User: The target is a DUF2958 domain-containing protein from Alphaproteobacteria.

Target sequence: MKLLTKAQYDRLIANGLKQGPVRGTPDEIDFEPVVKLFNPAGLGTWLLTELDPECPDIAFGLCDLGYPELGSVSISELESVRGPLGLGIERDLQWTAKKTLMAYAREASTAGRIVS

Starting nanobody: QVQLVESGGGLVQAGGSLRLSCAASGFTVFRYRIAWFRRAPGKEREFVAAIASVSGRTYYTDSVKGRFTISRDHAKNTVSLQMNSLRPEDTAVYYCARIKKGLSPTSESSYDYWGQGTRVTVSA

In silico complex, binder last:
């Protein structure tokens, strides 16, 4: 099952292109997340801001598998997940970002989990 | 400009303790996984410990578990490695490093900025 719409994919790639020249520097851009993915069968929440234009399977965001952290994840790996009752990772269809990724990260650090 | 500066190395007797510090500038330690690696004389650089971004979850190589503790101080923007029960085989130059893309915490190729290193010598 595809986890990203065409529009979301394009936004994530556009963000990745903008981030490329400044990644790892003090000028890094703090994007609002484009999409929320979650595991309906257990742990797993992902707020994603960017895809790597040189490797578009790799997304960056705030990832919570019991411990929130900023990191990368493979979209194809998430699409392949099958949990109890045959449930996979889902896109939260009614979710829209209300703040920047780092604002979510600071909140998650205090709460011990992503609050979305 | 991104910079990492290690300090706290020295000579210590076996069974003793040292605390290493890694001062970060040009980024906040909250945003990046930070790791300690070490290089013993004549050996390749190896992973020691890491602390994750955001949550601060810690990871250790087996030979240091229970003896070393990695921690961070957001106010000082530092990452520290408390090394207890030191052994002669812990003798090495210790480096702190910042994660490149959130990849594996144990592979040195996953890290893009490195400090100059601080020497730790543990005498028998």

Reply: Every structure and binding outcome here comes from prediction, not from measurement.

User: What happens with R31K, K101L and S110N in the binder?

Reply: This variant outperforms the start in silico and becomes the running best. In CDR1, K31 keeps the salt bridge to target E28 and the contact with target M102, and also reaches target L70. In CDR3, L101 trades a salt bridge to target D52 for hydrophobic contact with target F60, while the backbone hydrogen bond to target S72 passes to binder G102. Binder position 110 stays off the interface. No single change can take the credit.

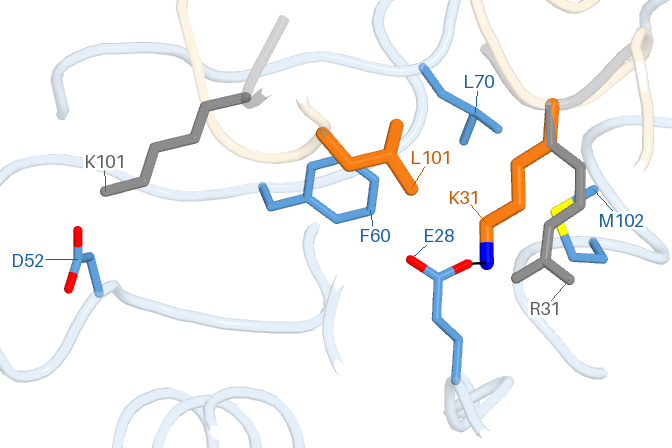
R31K and K101L, with old side chains in gray, new ones in orange, and target E28, D52, F60, L70 and M102 in blue. Only one of the repeated predictions is pictured each time, with dashes for its possible hydrogen bonds; a bond that most other predictions lack is treated as absent in the text.

User: What about L101R on top of that?

Reply: It comes out ahead in the prediction and is carried forward. Arginine still lies against target F60, but extends to Q19 and R23 and forms salt bridges with E28 and E50. Those acidic partners probably outweigh the repulsion from target R23.

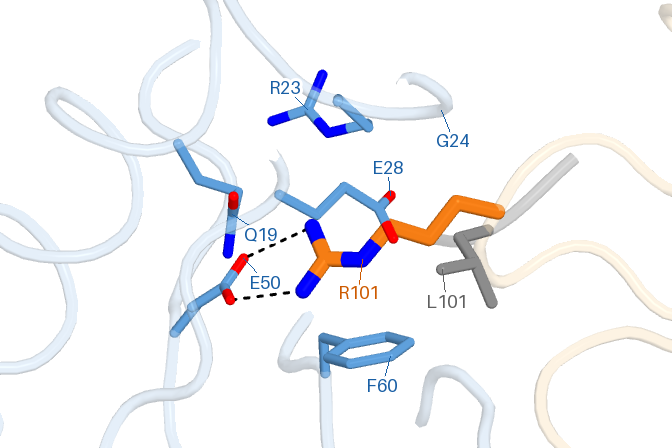
L101R among target Q19, R23, E28, E50 and F60.

User: And R101F?

Reply: That scores far below the running best. The ring touches target R23 and F60, but the contact with Q19 and the salt bridges to E28 and E50 disappear. Aromatic packing appears to be a poor substitute here.

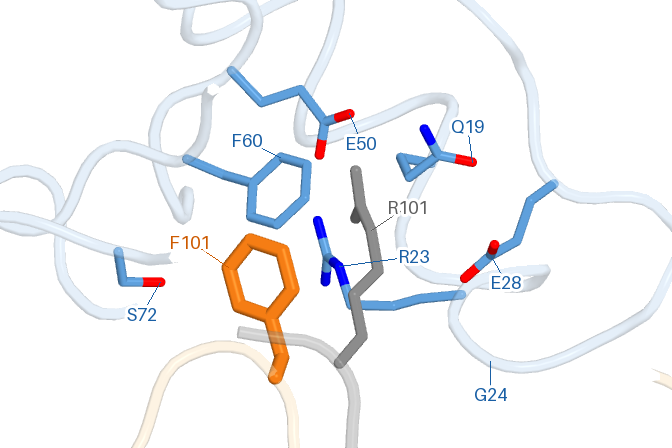
R101F with target Q19, R23, E28, E50 and F60.

User: How does G102M fare, one position along the binder?

Reply: It is predicted to be severely damaging. Glycine's backbone hydrogen-bonds to target S72, whereas methionine finds no lasting partner. Its neighbors adjust: binder R101 takes over that bond and leaves target Q19, and binder L103 meets target G71 and S72. The loop may depend on glycine's small size and flexibility.

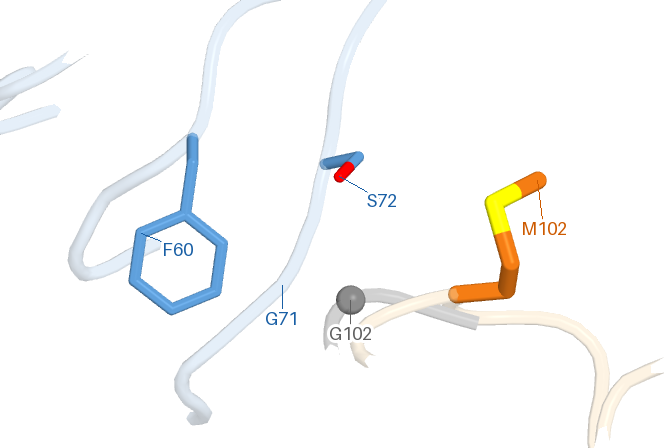
Binder G102M beside target F60, G71 and S72.

User: What does Y32R do in CDR1?

Reply: It underperforms in silico. Tyrosine's hydrogen bond to target E28 becomes a salt bridge, which might sound like a gain. However, binder K31 and R101 already pair with that glutamate, so more positive charge there may cost more than it returns.

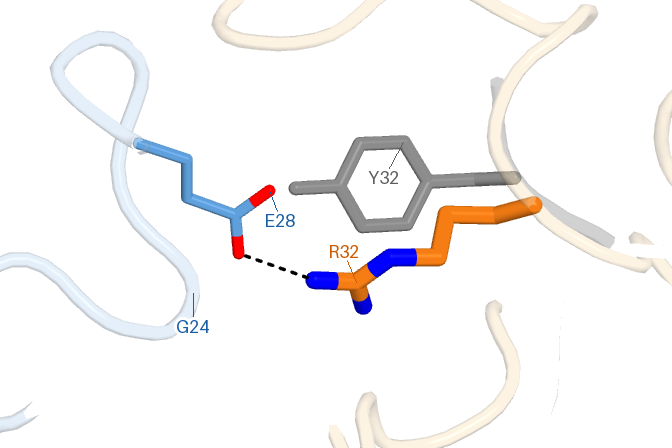
Y32R near target G24 and E28.

User: Suppose the binder takes G26E and R98N together.

Reply: The pair is expected to reduce affinity sharply. In CDR1, E26 rests against target P26, which glycine only grazes. In CDR3, the shorter N98 gives up arginine's packing and hydrogen bond at the backbone of target G24. Binder V2 and Y32 gain some packing, but binder F30 loses target A105, and hydrogen bonds from binder S53 and S55 to the target backbone drop out. Losing arginine's reach is a plausible cause, though neither change is tested alone.

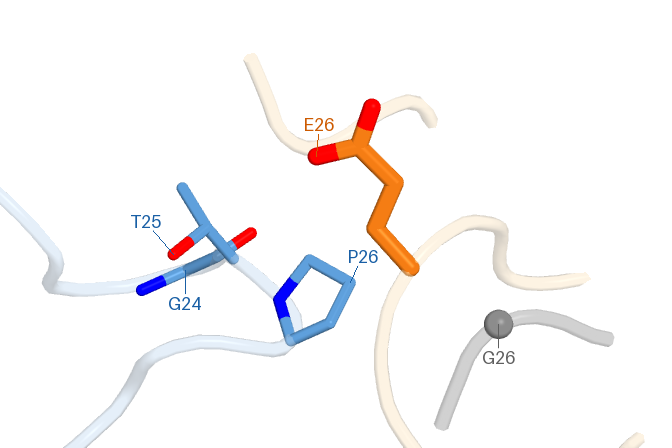
G26E alongside target G24, T25 and P26.

User: What about S53W, V54L and R57V in CDR2?

Reply: This variant falls far behind in the prediction, and its position on the target is too uncertain to describe new contacts. In the running best, binder S53 hydrogen-bonds to the backbone of target L70, binder V54 nestles among target L62, P68, E69, L70, A105 and S109, and binder R57 leans on target Y67. Larger residues at 53 and 54 may simply not fit, but the changes cannot be separated.

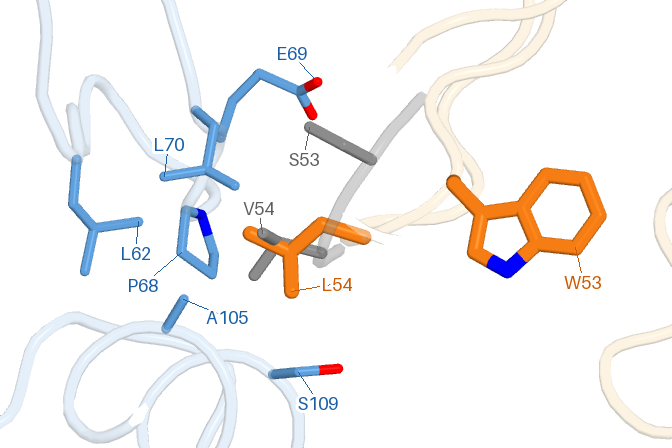
S53W and V54L with target L62, P68, E69, L70, A105 and S109.

User: And T106S in CDR3?

Reply: It is predicted to be advantageous and joins the running best. Serine keeps the hydroxyl and drops a methyl group. Neither residue engages the target consistently, so the contacts do not explain the gain.

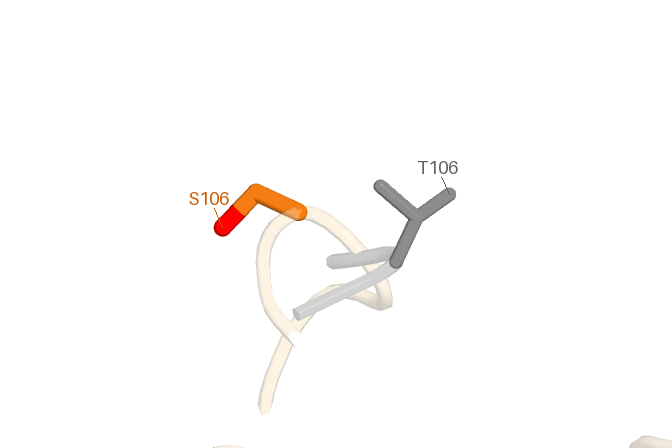
Binder T106S, with no target residue close enough to draw.

User: How do A52K, S53T and R57Y work out in CDR2?

Reply: Together they score far below the running best. K52 keeps alanine's contact with target E69 and adds a hydrogen bond to target Y67. T53 bonds to target E69 instead of the L70 backbone, and Y57 loses arginine's hold on target Y67. Binder Y32 and V54 gain interactions, but binder S55 loses packing and a hydrogen bond at target P68, and binder R101 leaves target Q19. The new bonds seem not to replace the original fit along the target backbone.

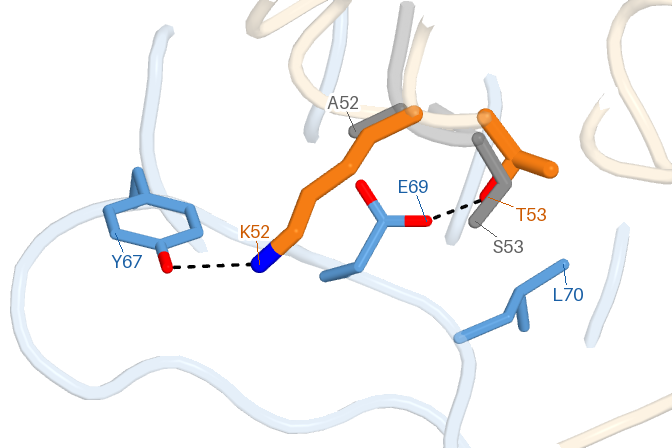
A52K and S53T next to target Y67, E69 and L70.

User: What if R101L puts leucine back in the binder?

Reply: It underperforms by a wide margin in silico, so R101 stays. Leucine retains only target F60, giving up Q19, R23 and the salt bridges to E28 and E50. This agrees with the earlier comparison and suggests that charge pairing matters in this version of the loop.

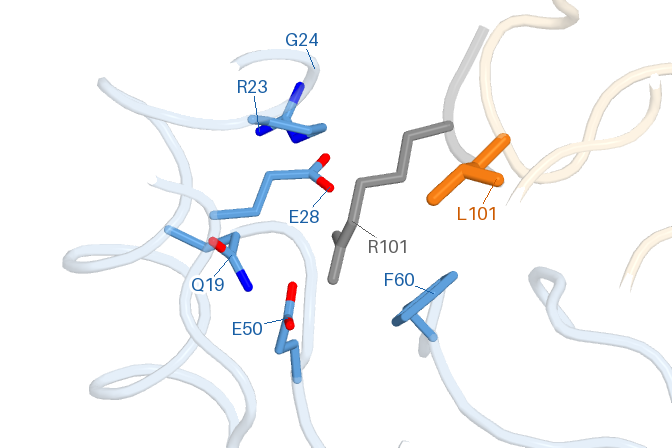
R101L amid target Q19, R23, E28, E50 and F60.

User: What about S109E in the binder's CDR3?

Reply: That comes out behind in the prediction. Neither serine nor glutamate makes a persistent contact with the target, so the contacts offer no explanation. An effect of the added negative charge on the loop is possible, but only a guess.

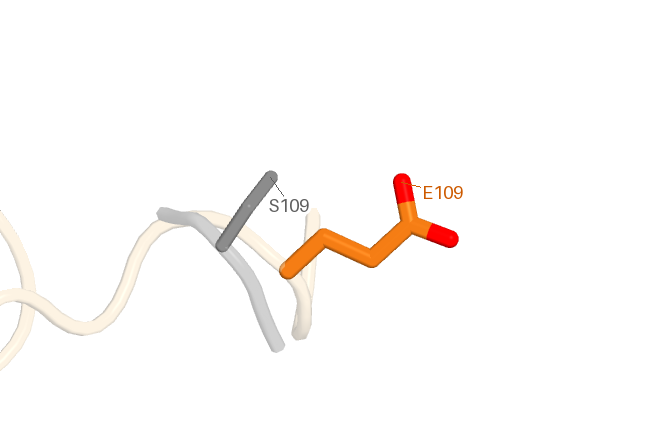
Binder S109E, with the old binder laid onto the new pose and no target residue near enough to draw.

User: And F30M in CDR1?

Reply: It is expected to reduce affinity. Phenylalanine spans target M102, A105, R106 and S109 along a helix, while methionine touches only R106 and S109. CDR2 is affected too: A52 loses target E69, S53 switches from the backbone of target L70 to E69, and S55 loses a hydrogen bond to target P68. A broad, rigid ring probably seats the binder better than a flexible chain.

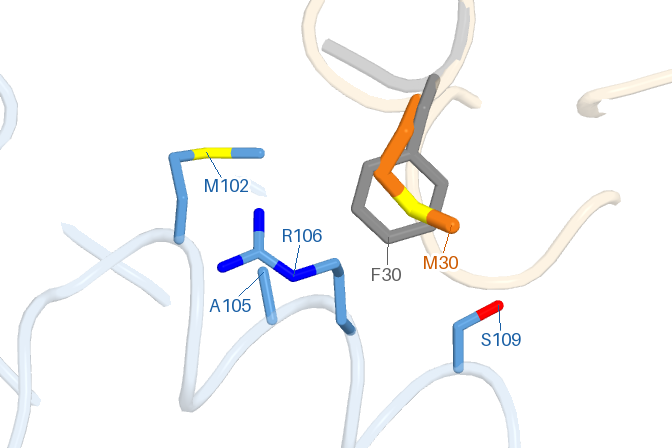
F30M against target M102, A105, R106 and S109.

User: What happens when CDR3 takes I99L and R101L?

Reply: This variant scores above the running best, and both changes are carried forward. L101 again keeps only target F60 and gives up arginine's salt bridges, while binder position 99 has no stable partner on the target before or after. Since R101L alone does much worse in the same background, I99L makes the difference when leucine occupies 101. The contacts do not show why. Moving the side chain's branch point may change how the loop packs internally.

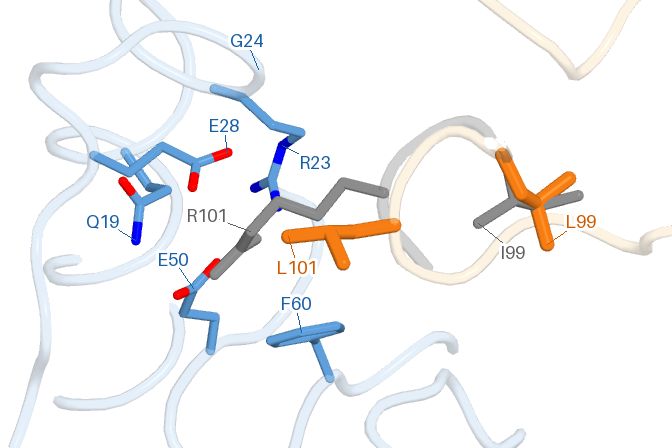
I99L and R101L with target Q19, R23, E28, E50 and F60.

User: How does the binder do with F30L and G102Y?

Reply: It underperforms the running best in silico. L30 holds target M102 and R106 but loses A105 and S109. Y102 gives up glycine's backbone bond to target S72, instead lying against target R23, F60 and S72 and hydrogen-bonding to E50. Binder V2 and V54 also pick up target P26 and A108, respectively. These additions apparently fail to cover the losses, though either change could be responsible.

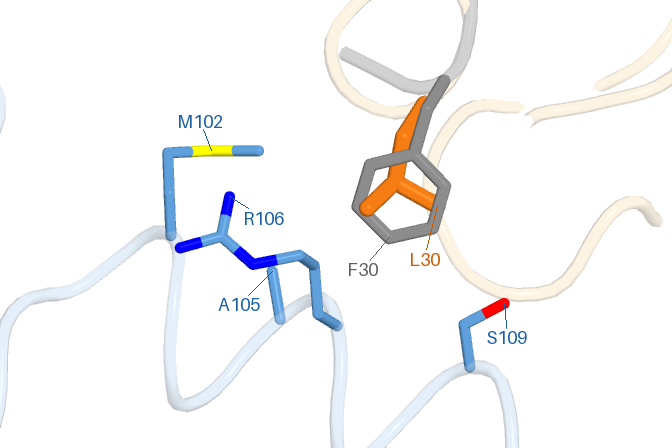
F30L beside target M102, A105, R106 and S109.

User: What about F30W, A52K and L101N in the binder?

Reply: The combination is predicted to be highly damaging. W30 gains a hydrogen bond to target S109 but loses target M102. K52 adds a salt bridge to target E69, and N101 still touches target F60, now with a polar amide. Meanwhile, binder V54 loses target L62 and A105. Poorer hydrophobic packing may outweigh the polar gains, but no one change can be blamed.

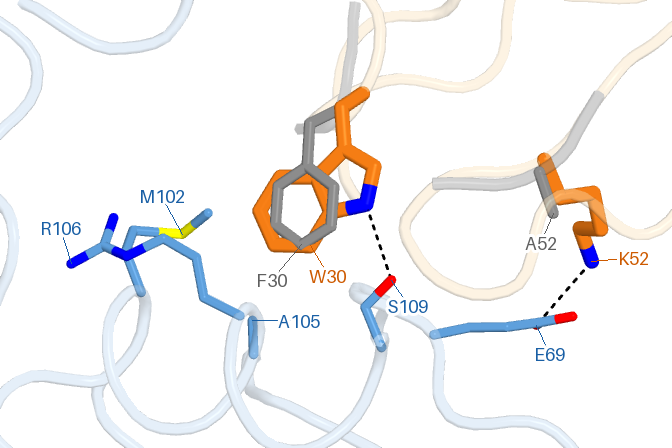
F30W and A52K with target E69, M102, A105, R106 and S109.

User: And L101F by itself?

Reply: It comes out far behind in the prediction. Both residues contact target F60, so the partner alone does not explain the drop. Phenylalanine fares poorly here whether it replaces arginine or leucine, which suggests that its rigid ring is a poor shape for the site.

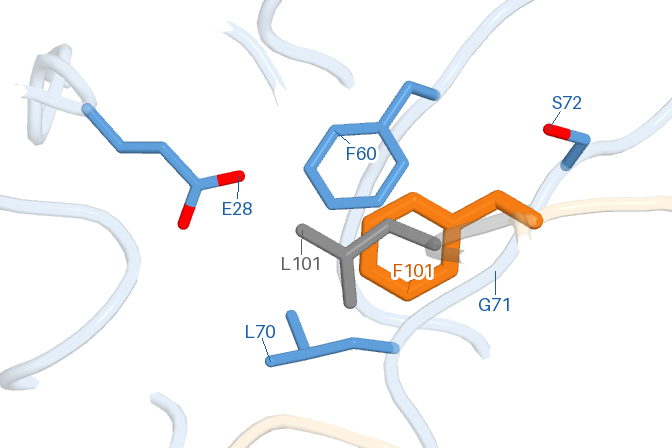
L101F near target E28, F60, L70, G71 and S72.

User: Which design is best overall?

Reply: The one carrying R31K, I99L, K101L, T106S and S110N. It far outperforms the start in silico, and its interface is predicted with confidence.

Final sequence: QVQLVESGGGLVQAGGSLRLSCAASGFTVFKYRIAWFRRAPGKEREFVAAIASVSGRTYYTDSVKGRFTISRDHAKNTVSLQMNSLRPEDTAVYYCARLKLGLSPSSESNYDYWGQGTRVTVSA

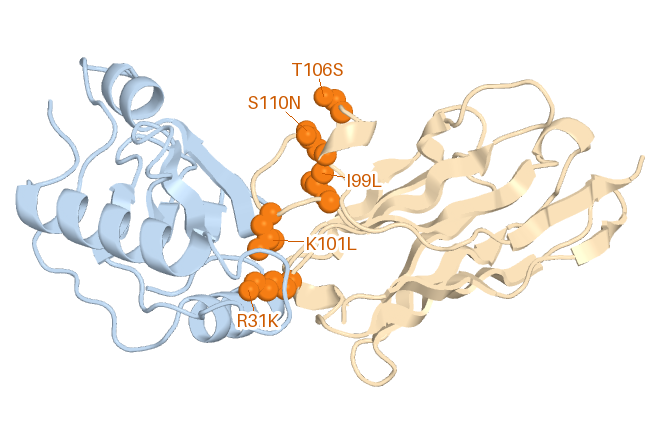
The whole final complex, with the target in pale blue, the binder in pale orange and side chains that differ from the start as orange spheres.

User: What does this target want from a binder?

Reply: In CDR1, the predictions favor phenylalanine at 30 across the target helix from M102 to S109, with a positive residue at 31 and tyrosine at 32 engaging target E28. In CDR2, they favor compact residues: A52, S53 and S55 along target Y67 to L70, and hydrophobic V54 between that stretch and the helix. Binder R57 adds contact with target Y67.

In CDR3, they favor the long R98 reaching the backbone of target G24, and glycine at 102 bonding to target S72. Position 101 covers target F60, and the preferred side chain depends on context. With binder I99, arginine beats leucine and reaches target E28 and E50, but leucines at both 99 and 101 do better still. Serine is also preferred to threonine at binder 106, away from direct contact.

The predictions disfavor methionine at binder 30 or 102, arginine at 32, phenylalanine at 101 and glutamate at 109. Bulkier residues at 52 to 54 also look unfavorable, although they appear only in combinations. Extra hydrogen bonds or salt bridges tend not to pay when the existing packing and backbone bonds are disturbed.